# Mutating a nanobody against a TRM112-like protein

The target is the multifunctional methyltransferase subunit TRM112-like protein from Pelagomonadales, or possibly one domain of it: MRLLTLNTLKCTRKDVTDGRLRLVATKVEVRQNSEFDAEFLEHVLPTLEWPSLVASASTVGVTLPPALDDALRGDEAFLRALQHVLFDVHVIEGQLVCEESGQTFPIEEGRPNMMLDEGLL

The starting binder is a 118-residue nanobody: QVKLEESGGGLVQAGGSLRLSCAASGSYFKLSETGWFRQAPGKEREFVADILPNDRFTYYADSVKGRFTIYRDNYKNTVYLQMNSLKPEDTAVYYCNAWHDQPQGTYWGQGTQVTVSS

Modelled complex:
């Protein structure tokens, strides 16, 4: 699963307030994309969970700015790094950890399992 | 309830073509990340190809590059795998997997058999 898709996920427990998840990747694959699309990235940028993405990017050796600045929207070096993190980085094995509850969701075969035990829904 | 329906598998001679389809029932997949995987007997399931909703971000396993094309029809809410120049080593059960955000989860189809005879 691409980091873009993982960045959209929330904890599925009903007893959490915001459901922020932390990524713990144990197997990652870089699947390089040959095309660059700055316009698409600019449209995606406002929808991202930025602090979580910065943390995930650092685990794969990419430094993103800790806060977004409007000047970054025209910065090609930034947009190329952002595209690489979002679309080329796939988490194959690992887990997502709810920051609030400690609930874990395994990632196996590149796919997160967001299902809960029946008593936690 | 989200269900994925795979179709288009079958028996084909080497060098032939097939088109696999993955359609969602009971749900909407407009923005889902969708992929094809395959499993030959006695082997682990392997990645084949994937696509994002925008059709521009596709990726292929090295073993299928230039022979297979993944694409989507958002009107039909369907993802396709066009398989050309098929080889006996492409013989497997082919699975689609799609992400859905409401409810959040990944969904597997039941698989469709592809058999390539020499």
């Amino acid at each position: 699963m691409r980091l873009l898709t993982l960045n959209t996920l929330k904890c599925t427990r009903k007893d959490v307030t915001d459901g922020r998840l932390r990524l713990v990747a144990t197997k990652v694959e870089v699947r390089q994309n040959s095309e660059f699309d700055a316009e698409f990235l600019e449209h995606v940028l406002p929808t991202l969970e930025w602090p979580s993405l910065v943390a995930s990017a650092s685990t794969v050796g990419v430094t993103l700015p800790p806060a977004l600045d409007d000047a970054l929207r025209g910065d090609e070096a930034f947009l190329r790094a952002l595209q690489h993190v979002l679309f080329d980085v796939h988490v194959i094995e690992g887990q997502l950890v709810c920051e609030e509850s400690g609930q874990t969701f395994p990632i196996e075969e590149g796919r997160p399992n967001m299902m809960l035990d029946e008593g936690l829904l | 309830q989200v269900k994925l329906e795979e179709s288009g598998g079958g028996l084909v001679q080497a060098g032939g073509s097939l088109r696999l389809s993955c359609a969602a029932s009971g749900s909407y997949f407009k923005l889902s990340e969708t992929g094809w995987f395959r499993q030959a007997p006695g082997k682990e399931r392997e990645f084949v190809a994937d696509i994002l909703p925008n059709d521009r971000f596709t990726y292929y396993a090295d073993s299928v590059k230039g022979r297979f094309t993944i694409y989507r029809d958002n009107y039909k809410n369907t993802v396709y795998l066009q398989m050309n120049s098929l080889k006996p080593e492409d013989t497997a059960v082919y699975y689609c997997n799609a992400w859905h955000d409401q409810p959040q989860g990944t969904y597997w189809g039941q698989g469709t058999q592809v058999t390539v005879s020499s």

On the target, the site combines helical residues (Leu4, Thr5, Phe40, Phe87) with loops carrying basic residues (Arg2, Arg31, Arg111) and acidic ones (Glu35, Asp37, Glu109). Numbering is sequential along each chain and follows no antibody scheme. All structures and binding outcomes here are computed rather than measured. Each round tests one binder mutation against the working design, the best found so far.

## Round 1: Gly105→Val

The Gly105→Val mutant is predicted to preserve binding. Neither residue at this CDR3 position keeps steady contact with the target, which probably explains the tolerance. Glycine stays.

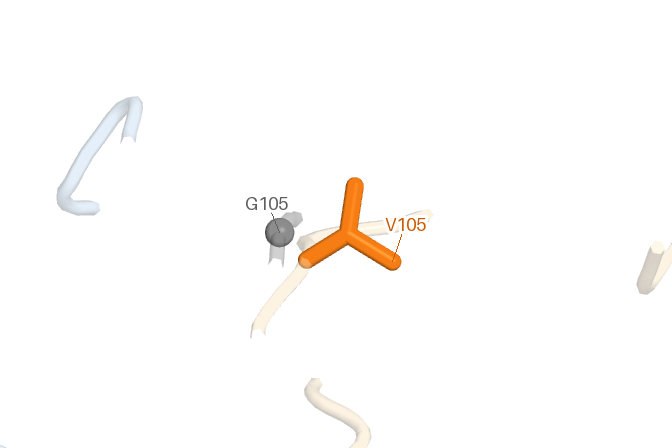
Gly105→Val, with no target residue near enough to draw; close-ups show the old side chain in gray, the new in orange and target residues in blue. Dashes in these pictures mark polar contacts in a single prediction; the discussion ignores those that don't recur across predictions.

## Round 2: Glu33→Ile

Against the target, Glu33→Ile makes for a far worse predicted binder. In CDR1, Glu33 forms salt bridges with the target's Arg2 and Arg111 and a hydrogen bond with its Thr5. Isoleucine's hydrocarbon side chain can form none of these, and no reliable pose emerges.

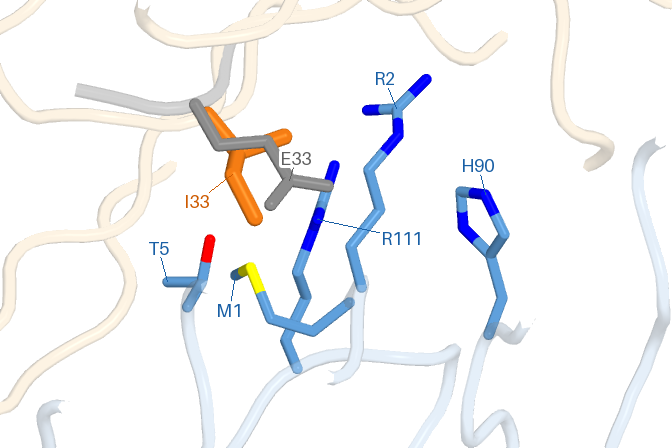
Glu33→Ile laid onto the earlier design's pose, with target Arg2, Thr5 and Arg111.

## Round 3: Glu33→Gln

With Glu33→Gln, predicted binding suffers greatly, and the nanobody again cannot be placed with confidence. Glutamine keeps glutamate's length and can hydrogen-bond, but is neutral. The two target arginines therefore seem to require the charge itself, and Glu33 is retained.

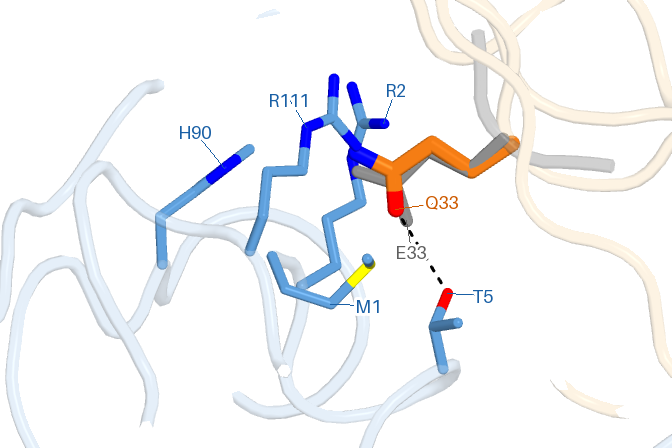
Glu33→Gln, with target Arg2, Thr5 and Arg111.

## Round 4: Phe57→Val

For Phe57→Val, the prediction is no real difference. The CDR2 ring lies against the target's Asp37, Phe40, Gln83 and Phe87, whereas valine reaches only Phe87. The wider contact apparently contributes little, but with nothing gained, phenylalanine stays.

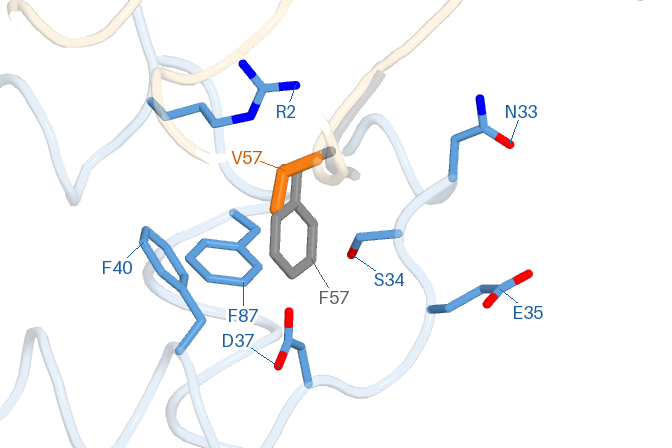
Phe57→Val, with target Asp37, Phe40 and Phe87.

## Round 5: Thr106→Trp

The Thr106→Trp mutant shows diminished binding in the model and is dropped. Threonine in CDR3 touches the target's Arg111, and tryptophan adds Met1 and Pro112. However, binder Glu33 loses its salt bridge to Arg111, and binder Phe47 leaves target Arg31. The bulky indole may disturb a charge pair worth more than the added packing.

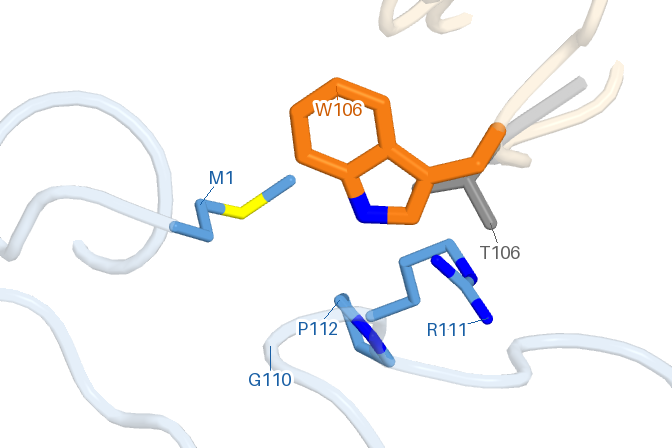
Thr106→Trp, with target Met1, Arg111 and Pro112.

## Round 6: Tyr59→Phe

Tyr59→Phe makes for a worse predicted binder and is set aside. The CDR2 tyrosine rests on the target's Arg31; without its hydroxyl, the ring instead meets Arg2, Asn33 and Phe87. The hydroxyl may help position the ring, although it has no evident hydrogen bond to the target.

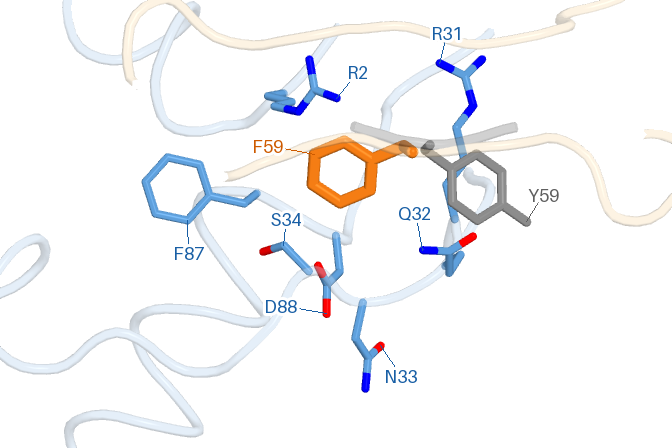
Tyr59→Phe, with target Arg2, Arg31, Asn33 and Phe87.

## Round 7: Pro53→Gln

With Pro53→Gln, predicted binding improves. Proline has no lasting target contact, while glutamine extends from CDR2 to the target's Phe40. Binder Leu52 also gains target Leu4, although binder Trp99 loses target Pro112. Longer reach, or a backbone freed from proline's ring, could explain the gain. Gln53 enters the working design.

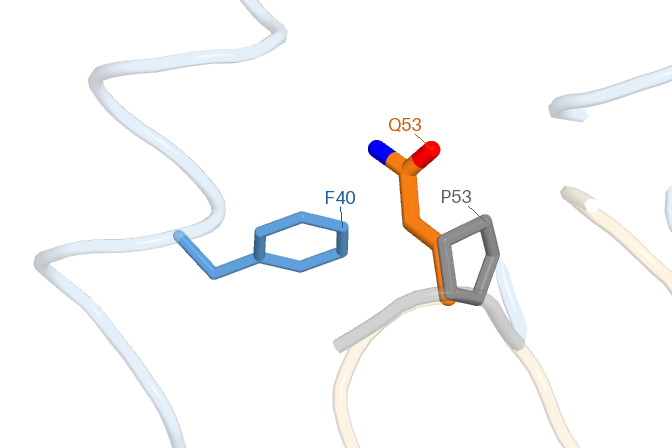
Pro53→Gln, with target Phe40.

## Round 8: Phe57→Tyr

Phe57→Tyr is predicted to make little difference and is not adopted. Tyrosine trades the target's Asp37 and Gln83 for Ser34 and Phe40, keeping Phe87, while binder Asn54 loses Phe40. Contacts seem to be redistributed without net benefit.

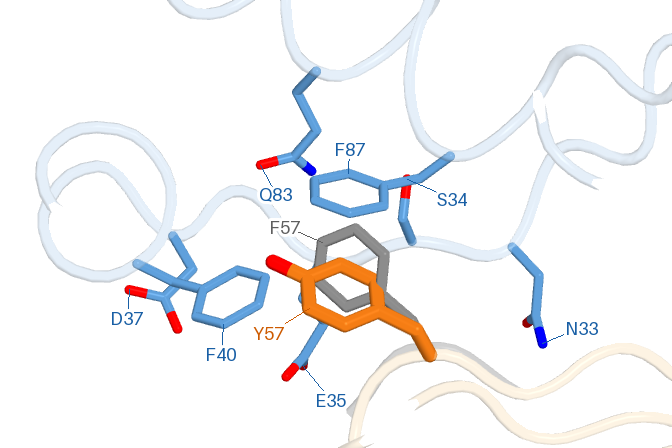
Phe57→Tyr, with target Ser34, Asp37, Phe40, Gln83 and Phe87.

## Round 9: Tyr59→Asn

In the Tyr59→Asn mutant, predicted binding is diminished. Asparagine still touches the target's Arg31 and adds hydrogen bonds to its backbone, to Arg2 and to His90, while binder Leu52 loses target Leu4. These contacts do not readily explain the decline. Taken with round 6, the result suggests that ring and hydroxyl matter together, and tyrosine remains.

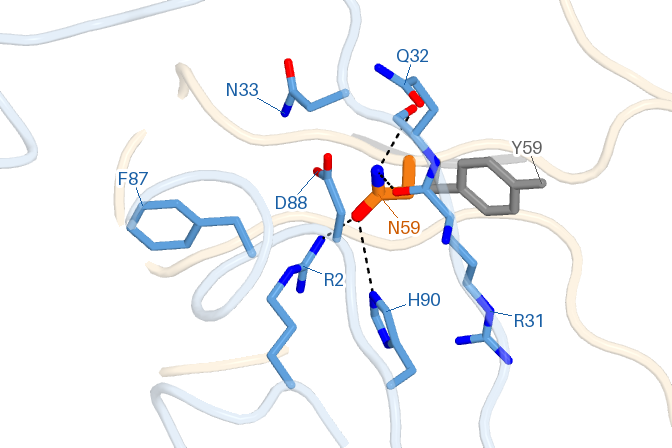
Tyr59→Asn, with target Arg2, Arg31 and His90.

## Round 10: Phe57→Asn

Phe57→Asn makes for an essentially unchanged binder in the model. Asparagine gives up the target's Asp37 and Gln83, keeps Phe87 and gains a backbone hydrogen bond with Arg2. The position thus appears to accept small, aromatic and polar residues alike, and Phe57 is kept.

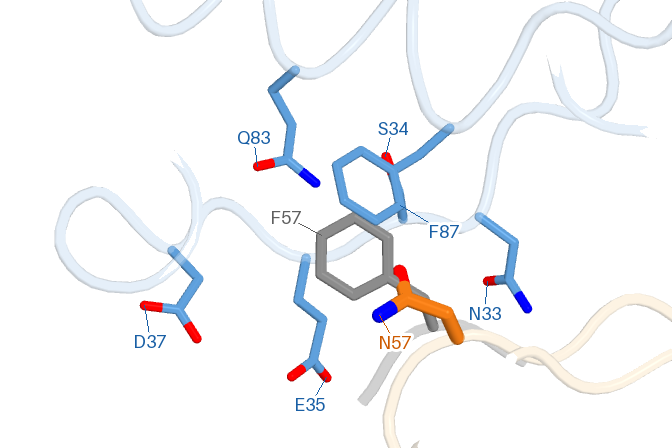
Phe57→Asn, with target Asp37, Gln83 and Phe87.

## Round 11: Leu52→Arg

On Leu52→Arg, predicted binding suffers. The CDR2 leucine sits against the target's Arg2, Leu4, Phe40 and Phe87, and arginine keeps all but Phe40. Binder Thr106 also loses a hydrogen bond to the backbone of target Pro112. Placing a positive charge beside Arg2 is a plausible cause, and the mutation is discarded.

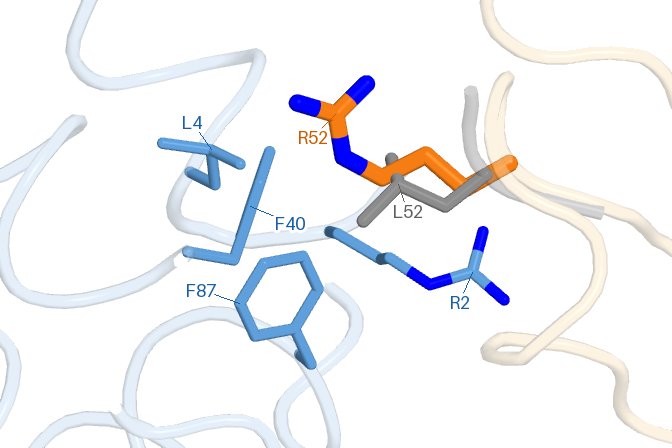
Leu52→Arg, with target Arg2, Leu4, Phe40 and Phe87.

## Round 12: Trp99→Ile

For Trp99→Ile, the predicted verdict is better binding. Both CDR3 side chains touch the target's Met1 and Thr5, but isoleucine exchanges Leu9 and Met114 for Arg111 and Pro112. A compact hydrophobic group may fit more closely against the Arg111 loop than the indole does. Ile99 joins Gln53 in the working design.

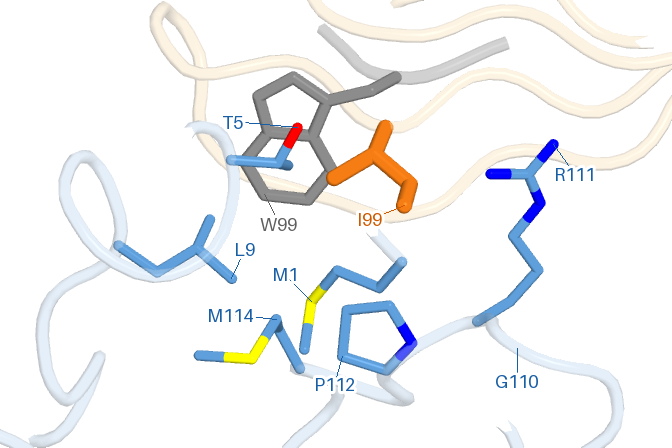
Trp99→Ile, with target Met1, Thr5, Leu9, Arg111, Pro112 and Met114.

## Round 13: Glu33→Val

The Glu33→Val mutant is predicted to bind far more weakly and yields no dependable pose. In the working design, glutamate still bridges the target's Arg2 and Arg111 and hydrogen-bonds to the Arg2 backbone. Valine, like isoleucine, presumably leaves those charges without their partner.

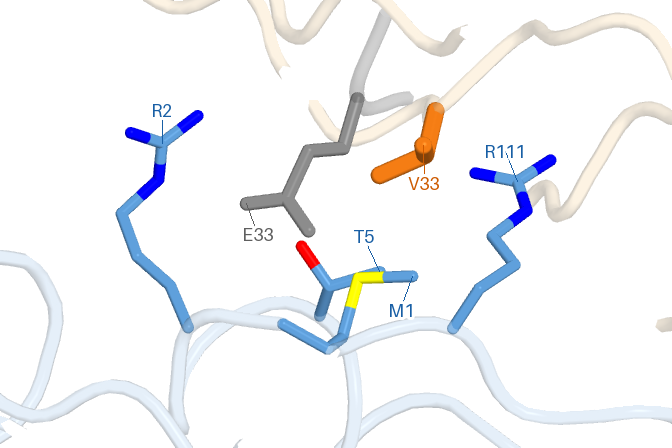
Glu33→Val, with target Arg2, Thr5 and Arg111.

## Round 14: Glu33→Asn

Glu33→Asn makes for a much worse predicted binder. Asparagine touches the target's Met1 and Thr5 and hydrogen-bonds to Arg111, but both salt bridges disappear, as does the one between binder Arg56 and target Glu35. Hydrogen bonding again seems a poor substitute for charge, and Glu33 stays.

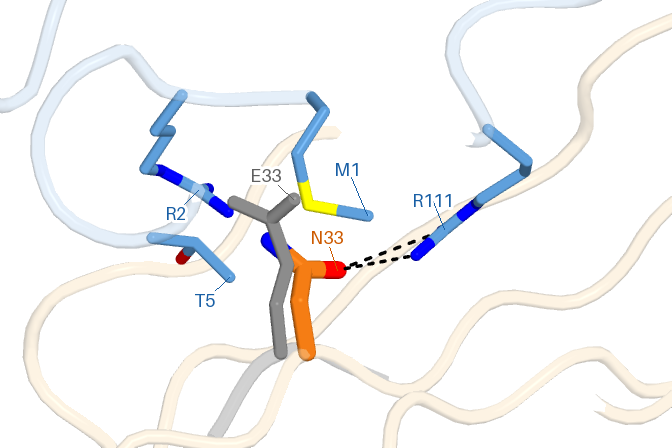
Glu33→Asn, with target Met1, Arg2, Thr5 and Arg111.

## Round 15: Leu52→Asp

With Leu52→Asp, modelled binding improves. Aspartate stays against the target's Arg2 and Phe87, and binder Gln53 takes over its contact with Leu4. Binder Asp50 gains a salt bridge to target Arg31, and binder Glu33 a backbone hydrogen bond with target Arg111. Asp52 forms no salt bridge itself, but the contrast with arginine suggests that negative charge suits this basic neighborhood. It is carried forward.

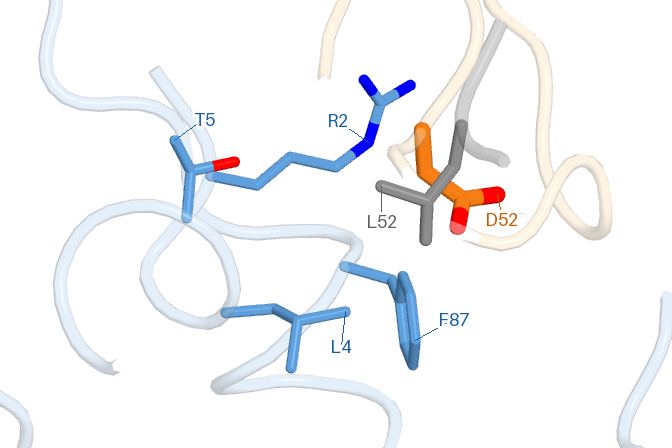
Leu52→Asp, with target Arg2, Leu4 and Phe87.

## Round 16: Asp50→Asn

For Asp50→Asn, the prediction is far worse binding, with no trustworthy pose. Asp50 in CDR2 pairs with the target's Arg2 and Arg31. Asparagine has almost the same shape, so the lost charge is the likely cause, and aspartate is retained.

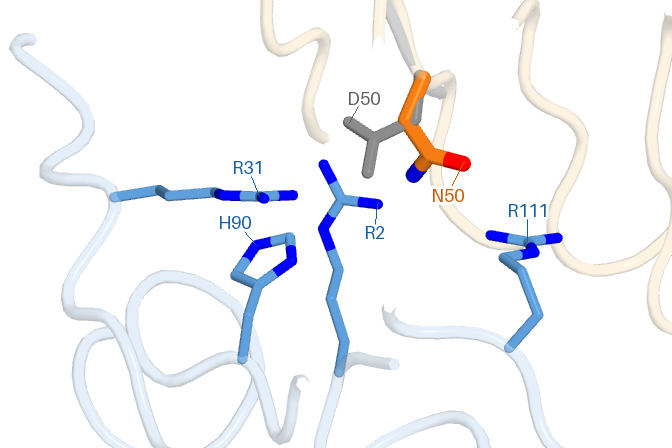
Asp50→Asn laid onto the earlier design's pose, with target Arg2 and Arg31.

## The resulting design

The best design combines Pro53→Gln, Trp99→Ile and Leu52→Asp. It has a confidently modelled interface and is predicted to bind far better than the starting nanobody.

Its sequence is: QVKLEESGGGLVQAGGSLRLSCAASGSYFKLSETGWFRQAPGKEREFVADIDQNDRFTYYADSVKGRFTIYRDNYKNTVYLQMNSLKPEDTAVYYCNAIHDQPQGTYWGQGTQVTVSS

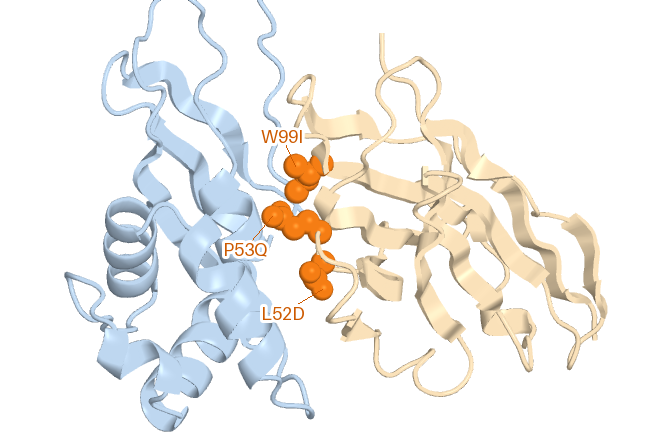
The final complex, with the target pale blue, the binder pale orange and side chains that differ from the start as orange spheres.

## What the target wants from a binder

Above all, the predictions favor carboxylates facing the target's arginines. Binder Glu33 bridges Arg2 and Arg111, binder Asp50 bridges Arg2 and Arg31, and every neutral replacement tried at either position carries a large predicted cost. Nearby, binder position 52 favors aspartate over leucine, and leucine over arginine.

Around this charged core, the models favor Gln53, which ends up against target Leu4, a compact Ile99 against target Thr5 and Pro112, and Tyr59 against target Arg31. Binder positions 57 and 105 tolerate the substitutions tried. The salt bridges from binder Arg45 to target Glu109, and from binder Arg56 to target Glu35 and Asp37, are present in the final model, but their importance is untested.

The predictions argue against neutralizing either central carboxylate, placing positive charge at binder position 52, replacing Tyr59 with phenylalanine or asparagine, and putting tryptophan's bulk at position 106. At this site, extra contacts alone are an unreliable guide to predicted binding.